# Reading the Interface: A Binder for the ThsB TIR-like Protein

The target is the Thoeris protein ThsB, a TIR-like domain-containing protein from Bacillales. The site is mostly one face of a helix, and it poses a mixed chemical problem. Greasy and aromatic residues (Y18, L21, A24, W25) sit beside a positive charge (R17), an acid (E27) and polar N20 and N28, with F122, T123 and Y124 alongside. A binder must cover the greasy patch while still satisfying the charges.

Everything said here about structure and binding is computed, not measured.

Target sequence: MGKKVFVSYKSEPEDTRYKNLLVAWSENDNGYFDIKFNDMSVGVSINSENANYIKSVIKNRIKESSVFLILVGKNTHNSDWCKWEIDKAVELGKKIVAVKINKSYTPPANLYGIGAEWAMSFTYDAIKKALDS

The starting binder has 84 residues and meets this site mainly with helix 1 and helix 4.

Starting design: EELSEEELIDAVVVLTKLMAAGGDPSKVSRKQYEKLDSDDKALLKKIAKLSPAQKAKIASYQKKMGGMPFTDSDLDYILKLAKQ

Here is the predicted structure of the unmutated complex.
């Protein structure tokens, strides 16, 4: 049984492609990869009237996870949903893993000083190390 | 022609899906290929038509990402499944 991971990412093409690779690693039928995910992300505006229902769903999904993993893409630092999800994961006492898609990308400001474990590149080994630390 | 980073990632994703289902590259079956959706099958058919140099670049990118490594021979075997 692998870790139950909530994956936070901005729904841009680059970020989504890397999220898809995480999911592919987690979908092996014979347990070949150690990383297992249940992708729980949603893509609805945080400030909409529907956002309160969506926030309750996301909060419950983060609560059910053992690890909160955020993909740091080019524009993740400006994502209201990602910033809110980081705050929720901290409130819920979750282990925080931050994965830079590119070393040069700026993380959300609220990802600093919260005890996050970092993968400074998107590779299987860096991500596994951060998850296992 | 050089493959874009987007093309490399998309190729690695579909190959990873297929190889992970098989447990290793040499054990991928027709049944596992048939379970792929139509977009994934179409991508594998496109990859099968690439030059040997382009296929080697996909294999190198897979190794860089640290997933299930494969040889050129493994890739050729897998891509034969995309021929109907």
């Amino acid at each position: 049984m692998g870790k139950k991971v909530f994956v936070s990412y901005k729904s841009e093409p680059e970020d989504t492609r890397y999220k898809n690779l995480l999911v592919a690693w987690s979908e092996n039928d014979n347990g070949y990869f150690d990383i297992k995910f249940n992708d729980m992300s949603v893509g609805v505006s945080i400030n909409s009237e529907n956002a309160n229902y969506i926030k309750s769903v996301i909060k419950n999904r983060i609560k059910e996870s053992s690890v909160f993993l955020i993909l740091v893409g080019k524009n993740t630092h400006n994502s209201d949903w990602c910033k809110w999800e980081i705050d929720k994961a901290v409130e819920l006492g979750k282990k925080i893993v931050a994965v830079k898609i590119n070393k040069s990308y700026t993380p959300p400001a609220n990802l600093y000083g919260i005890g996050a474990e970092w993968a400074m590149s998107f590779t299987y080994d860096a991500i596994k190390k951060a998850l296992d630390s | 022609e050089e493959l874009s980073e987007e093309e490399l990632i998309d190729a690695v994703v579909v190959l990873t899906k297929l190889m992970a289902a098989g447990g290793d590259p040499s054990k991928v079956s027709r049944k596992q290929y048939e379970k792929l959706d139509s977009d994934d099958k179409a991508l594998l058919k496109k990859i099968a038509k690439l030059s040997p140099a382009q296929k080697a670049k996909i294999a190198s990118y897979q190794k860089k990402m640290g997933g299930m490594p494969f040889t050129d021979s493994d890739l050729d075997y897998i891509l034969k499944l995309a021929k109907q």

## Helix 1 and helix 4 across the target's helix

Trial 1. Would V13L + A20G + K64N + G66D leave the binder binding the target any differently from the starting design?

Prediction: yes, much more weakly. L13 keeps V13's contacts with the target's N20 and L21. At position 20, though, alanine's packing on N28 and F33 shrinks to a slight touch on N28, and the binder's Y61 loses its hydrogen bond to Y18. Glycine has no side chain to fill that space, which may contribute. The starting design remains the best design so far.

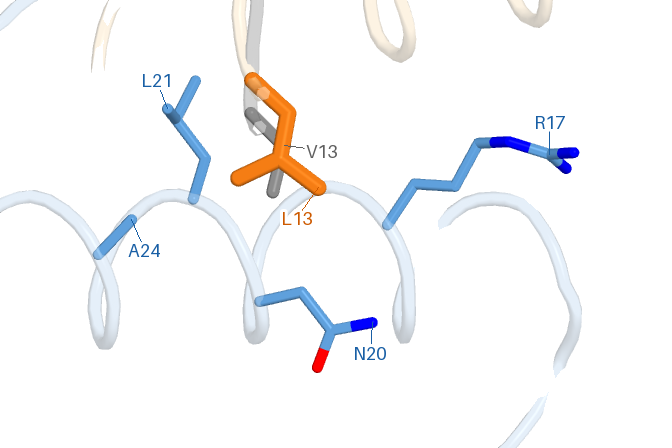
Close-up of V13L, with the old side chain in gray, the new one in orange and the target's R17, N20, L21 and A24 in blue. Only one of the repeated predictions is pictured each time, with dashes for its possible hydrogen bonds; the text counts only contacts that most of the models share.

Trial 2. Identify the impact of E6A + I58L + M65L on the binding strength of this binder.

Prediction: binding strength decreases. A6 still rests on the target's R17, and position 58 touches nothing before or after. M65 covers Y18, L21 and F122 and shares a backbone hydrogen bond with Y124; L65 keeps only F122. The smaller contact at 65 probably matters, though three mutations came together. The starting design stays in place.

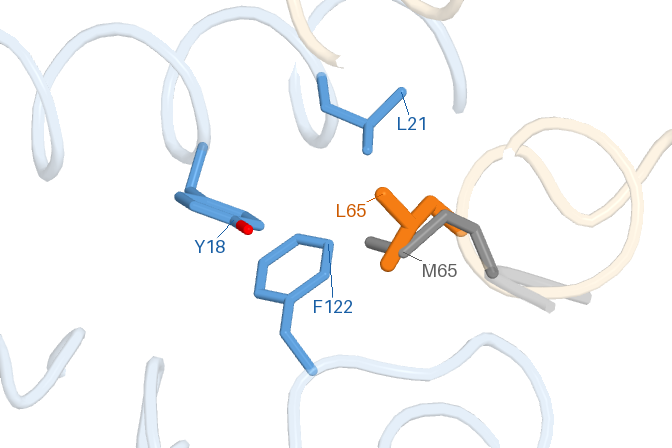
Close-up of M65L, with the target's Y18, L21 and F122.

Trial 3. How is binding affected by E6D + G22Q + G66V?

Prediction: negatively, and by a wide margin. There are gains: D6 forms a salt bridge with the target's R17, V66 packs against W25, and K64 picks up T123 and a backbone bond with Y124. But M65 loses Y18 and its own backbone bond with Y124, and Y61 loses its bond to Y18. The new contacts apparently don't make up for the old ones. The starting design is kept.

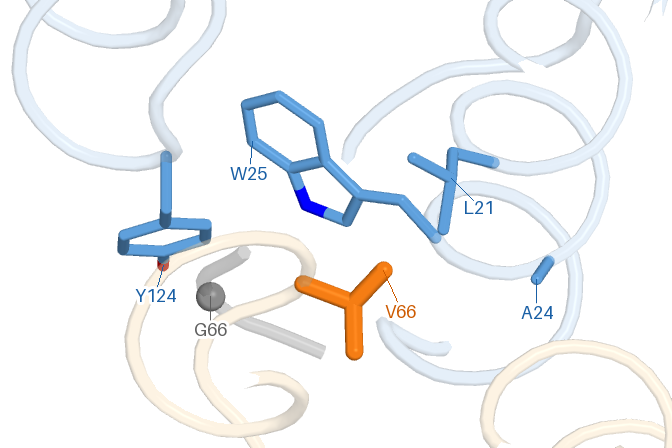
Close-up of G66V, the old binder laid onto the new pose, with the target's L21, A24, W25 and Y124.

Trial 4. Would E6D + V12W + T16M + M65L leave the binder binding any differently from the best design so far?

Prediction: yes, far more weakly. V12 starts out against the target's L21, and T16 against L21, A24 and F33. With all four mutations the model no longer places the binder with confidence, so no new contacts can be read. Larger side chains at 12 and 16 may crowd the helix pairing. The best design is unchanged.

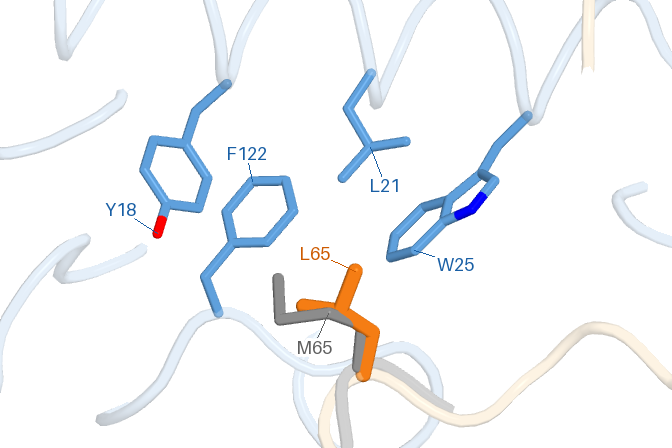
Close-up of M65L, with the target's Y18, L21, W25 and F122.

Trial 5. Identify the impact of E6W + A20I on the binding strength of this binder.

Prediction: binding strength is essentially unaffected. W6 keeps R17 and adds the target's P13. I20 gives up F33 but stays on N28, where its backbone also hydrogen-bonds. E5 loses its bond to Y18. Gains and losses seem to balance, and the starting design carries on.

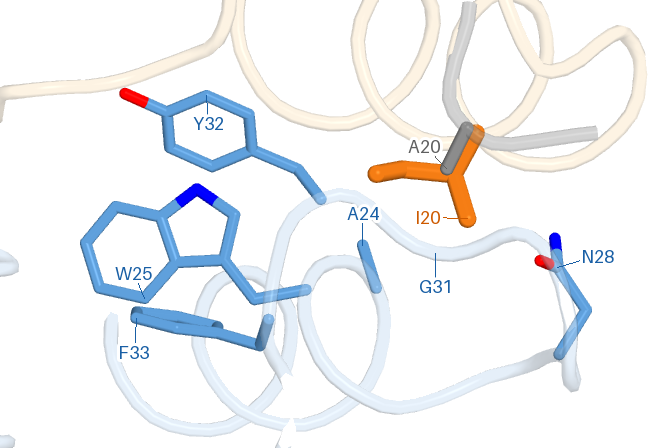
Close-up of A20I, with the target's A24, W25, N28, G31, Y32 and F33.

## The loop after helix 4

Trial 6. How is binding affected by Q62A + G66T + M68I?

Prediction: it isn't, really. The pose shifts. T66 now packs on the target's L21 and W25, while I68 trades Y32 and F33 for A24 and N28. K64 gains T123 and a backbone bond with Y124, but Y61 and M65 both lose Y18. One apolar side chain replaces another at 68, which may be why the change is tolerated. The starting design stays.

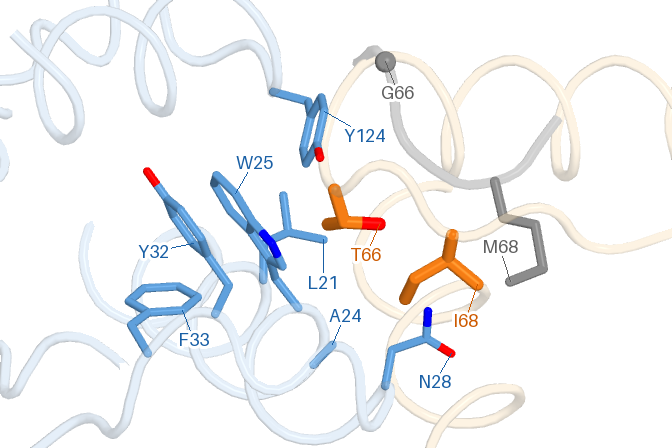
Close-up of M68I and G66T, with the target's L21, A24, W25, N28, Y32, F33 and Y124.

## The core and charged edge of helix 1

Trial 7. Would E5Q + T16E + K17R + G22Y leave the binder binding any differently from the best design so far?

Prediction: yes, far more weakly. Before the change, E5 bonds to the target's Y18 and T16 nestles against L21, A24 and F33. Afterwards the binder has no dependable position. An acid at 16 would put charge beside greasy residues, a likely cost, though four mutations share the blame. Nothing is carried forward.

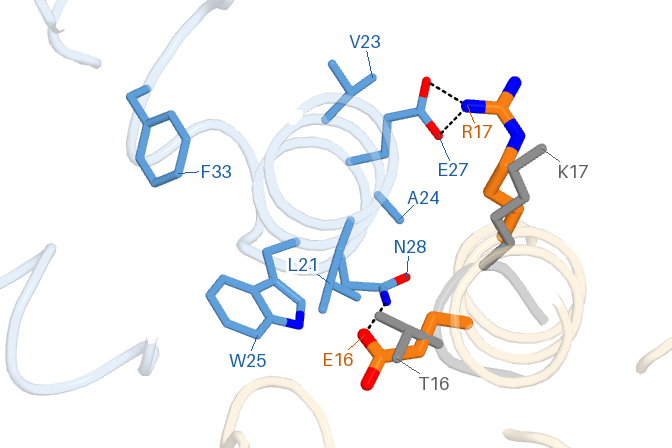
Close-up of T16E and K17R, with the target's L21, V23, A24, W25, E27, N28 and F33.

Trial 8. Identify the impact of E5R + V13W on the binding strength of this binder.

Prediction: binding strength decreases sharply. V13 is a modest side chain against the target's N20 and L21; E5 bonds to Y18 but lies near the like-charged E14. R5 would remove that clash of charges, yet the modelled complex is too uncertain to read. The bulk of W13 is a plausible reason. The starting design holds.

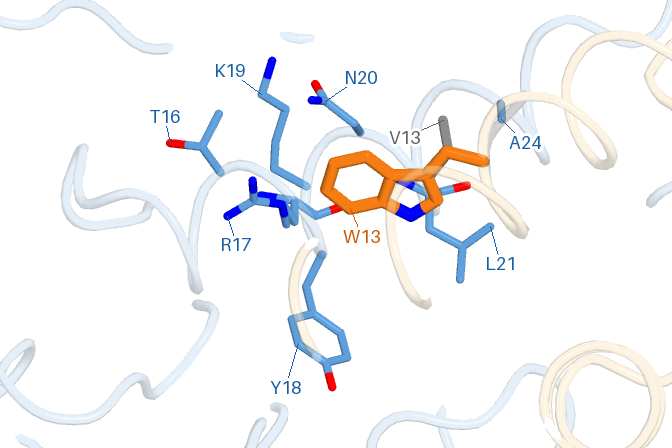
Close-up of V13W, the variant laid onto the earlier design's pose, with the target's T16, R17, Y18, K19, N20, L21 and A24.

Trial 9. How is binding affected by D10N + V13W?

Prediction: negatively, again by a wide margin. D10 makes a salt bridge with the target's R17, and neutral N10 cannot. W13 returns to the place where V13 meets N20 and L21. No trustworthy pose emerges, so the lost charge and the added bulk can't be told apart. The best design remains the starting one.

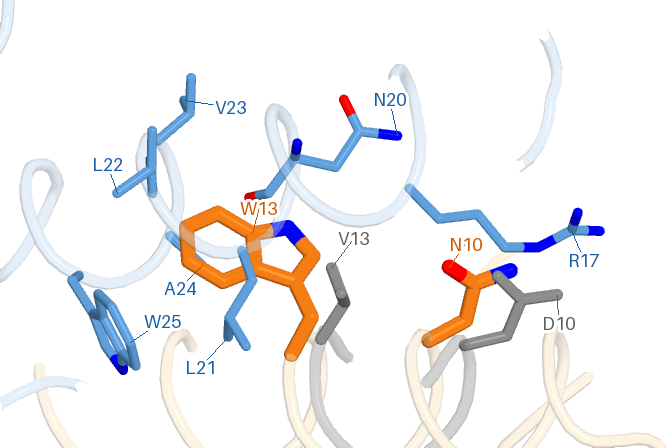
Close-up of V13W and D10N, the variant laid onto the earlier design's pose, with the target's R17, N20, L21, L22, V23, A24 and W25.

Trial 10. Would E6R + I9T + V12G + Y61Q leave the binder binding any differently from the best design so far?

Prediction: yes, far more weakly. I9 covers the target's R17 and Y18, V12 meets L21, E6 lies on R17, and Y61 bonds to Y18. The mutations trim greasy surface at 9 and 12 and set R6 near R17, like charge near like. Any of these could hurt, and the binder's placement is no longer reliable. The starting design is retained.

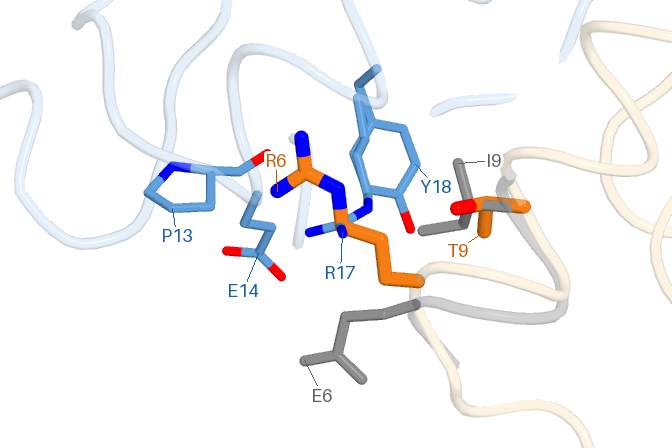
Close-up of I9T and E6R, the variant laid onto the earlier design's pose, with the target's P13, E14, R17 and Y18.

## Position 65 and the ends of the interface

Trial 11. Identify the impact of V12L + S60K + M65L on the binding strength of this binder.

Prediction: binding strength increases. L65 moves from the target's Y18, L21 and F122 to W25, keeping the backbone bond with Y124. L12 only grazes L21, K60 touches nothing, and Y61 loses Y18. The contact with W25 may help, but fewer contacts overall don't fully explain the gain. All three mutations carry forward as the best design so far.

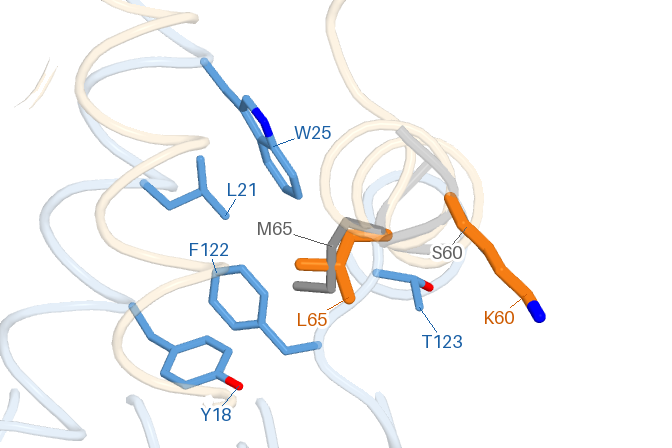
Close-up of M65L and S60K, with the target's Y18, L21, W25, F122 and T123.

Trial 12. How is binding affected by E5N + P69K?

Prediction: it isn't, really. E5's bond to the target's Y18 disappears, as does its closeness to E14, and P69's packing on Y32 goes too. Neither new residue finds a steady partner. Losing a bond while easing a like-charge contact may roughly cancel at position 5. The design from trial 11 stays the best.

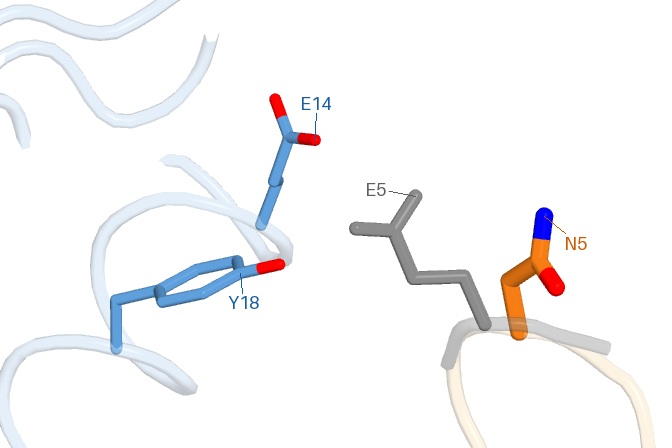
Close-up of E5N, with the target's E14 and Y18.

Trial 13. Would D10W + G67L leave the binder binding any differently from the best design so far?

Prediction: yes, far more weakly. D10 holds the target's R17 through a salt bridge, and G67 lightly touches W25, Y32 and Y124. The model can't settle on a pose for the variant. Tryptophan carries no charge to pair with R17, a likely part of the loss, though G67L isn't ruled out. The best design stays put.

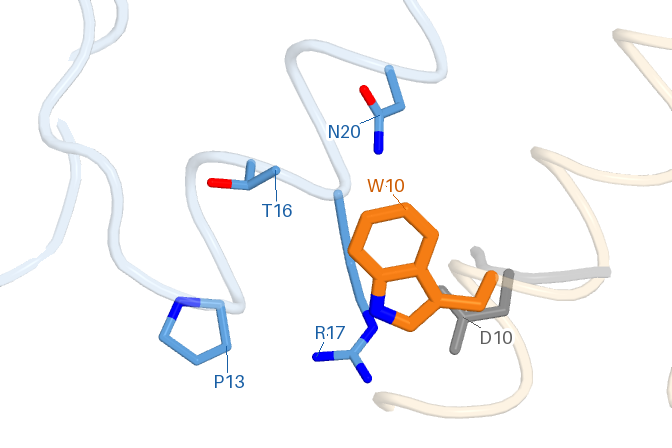
Close-up of D10W, the variant laid onto the earlier design's pose, with the target's P13, T16, R17 and N20.

Trial 14. Identify the impact of L65M + K83D on the binding strength of this binder.

Prediction: binding strength decreases. M65 regains the target's Y18, L21 and F122, and its backbone bonds to W25, but L65's packing on W25 and backbone bond with Y124 are gone. E5 also loses Y18. Position 83 touches nothing either way. More side-chain contacts don't bring stronger predicted binding here, and the contacts don't say why. L65 stays.

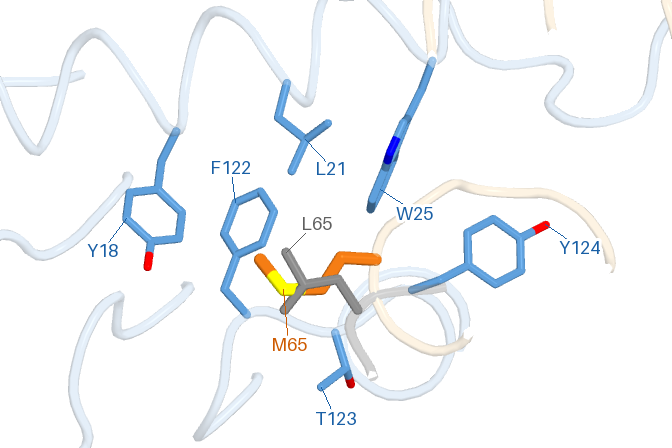
Close-up of L65M, with the target's Y18, L21, W25, F122, T123 and Y124.

## Helix 1 beside R17, and the turn at position 68

Trial 15. How is binding affected by E6A + Q32H?

Prediction: positively. A6 lies on the target's R17 just as E6 does, and position 32 has no steady contact before or after. The listed contacts therefore don't explain the gain. Both mutations join the best design so far.

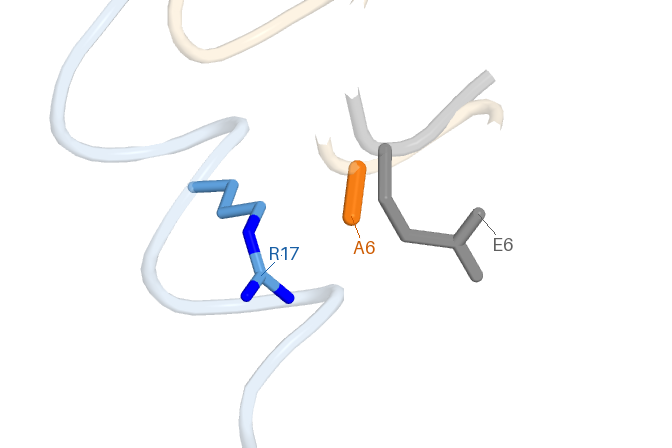
Close-up of E6A, with the target's R17.

Trial 16. Would E5M + D24G + M68P + Y77H leave the binder binding any differently from the best design so far?

Prediction: yes, more strongly. P68 leaves the target's Y32 and F33 for W25 and N28. T16's backbone gains a bond to N28, A20 reaches E27, and Q62 bonds to W25. M5 gives up Y18 but also the like charge near E14. Tighter engagement around W25 and N28 may help, though no single mutation can be credited. All four carry forward.

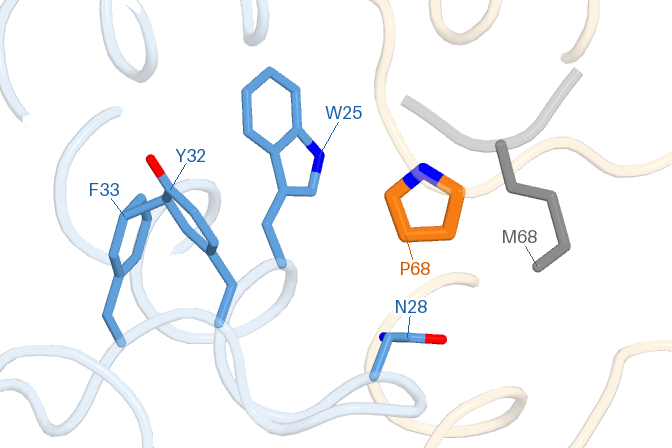
Close-up of M68P, with the target's W25, N28, Y32 and F33.

Trial 17. Identify the impact of D10W + V13N + T16N + A20Q on the binding strength of this binder.

Prediction: binding strength decreases sharply. W10 still touches the target's R17 but without the salt bridge, N13 loses L21, N16 loses its backbone bond to N28, and Q20 keeps E27 but not N28. The pose shifts, and A6 leaves R17. Lost charge pairing and more polar side chains against greasy surface are likely causes. The design from trial 16 stands.

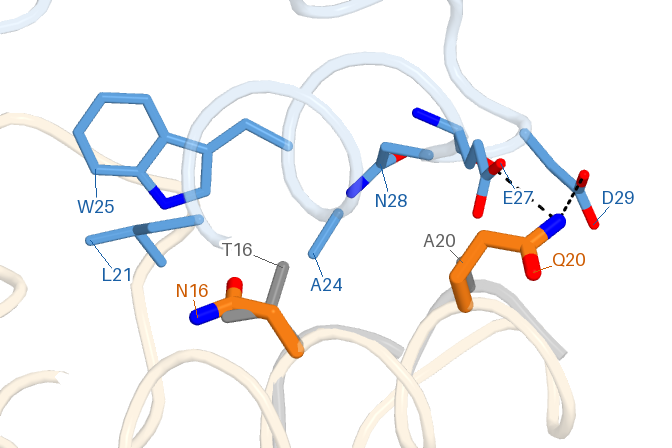
Close-up of A20Q and T16N, with the target's L21, A24, W25, E27, N28 and D29.

Trial 18. How is binding affected by A6K + I9Y + L65M?

Prediction: negatively, by a wide margin. A6 sits on the target's R17, I9 covers R17, Y18 and L21, and L65 packs on W25. The variant has no pose worth trusting. K6 would bring positive charge toward R17, one probable cost among three mutations. The best design is unchanged.

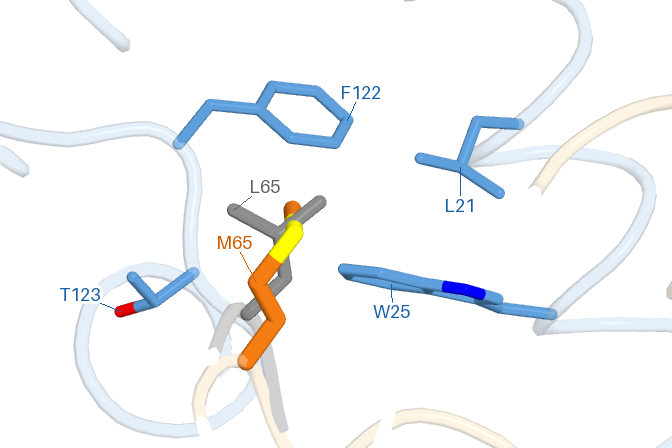
Close-up of L65M, with the target's L21, W25, F122 and T123.

The best design overall is the one from trial 16, predicted to bind far more strongly than the start. It carries E5M, E6A, V12L, D24G, Q32H, S60K, M65L, M68P and Y77H.

Final design: EELSMAELIDALVVLTKLMAAGGGPSKVSRKHYEKLDSDDKALLKKIAKLSPAQKAKIAKYQKKLGGPPFTDSDLDHILKLAKQ

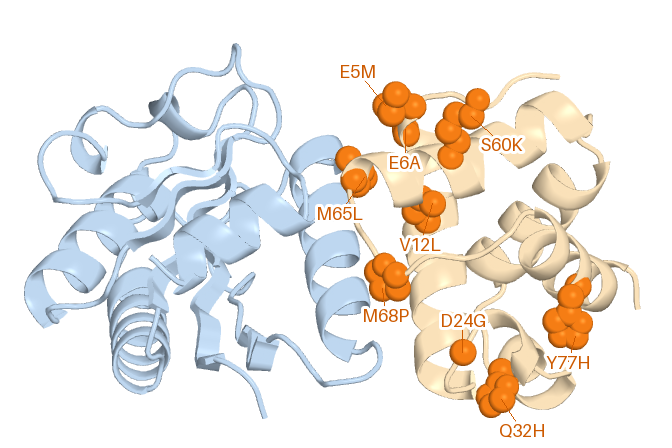
The whole final complex, target in pale blue and binder in pale orange, with side chains that differ from the start shown as orange spheres.

## What this target wants from a binder

The predictions favor a helix 1 with an acid at 10 to pair with the target's R17, and modest greasy residues at 9 and 13 to cover R17, Y18, N20 and L21. Position 16 favors threonine near A24 and W25, and 20 a small apolar residue near N28, though isoleucine is tolerated there. Every set that changes 9, 10, 13 or 16 is predicted far weaker, but always with other mutations present.

At 6, alanine appears in the best design and tryptophan is tolerated; sets placing lysine or arginine there, near R17, fare badly. At 65, leucine on W25 suits the later designs, yet it also appears in two weaker early sets, so its value depends on context. Proline at 68 fits the final arrangement near W25 and N28, and isoleucine there does no harm earlier.

What to avoid, on these predictions, is tryptophan at 10 or 13, charge at 16, and positive charge beside R17. Contact count alone is a poor guide: trial 3 gains a salt bridge and still falls far behind.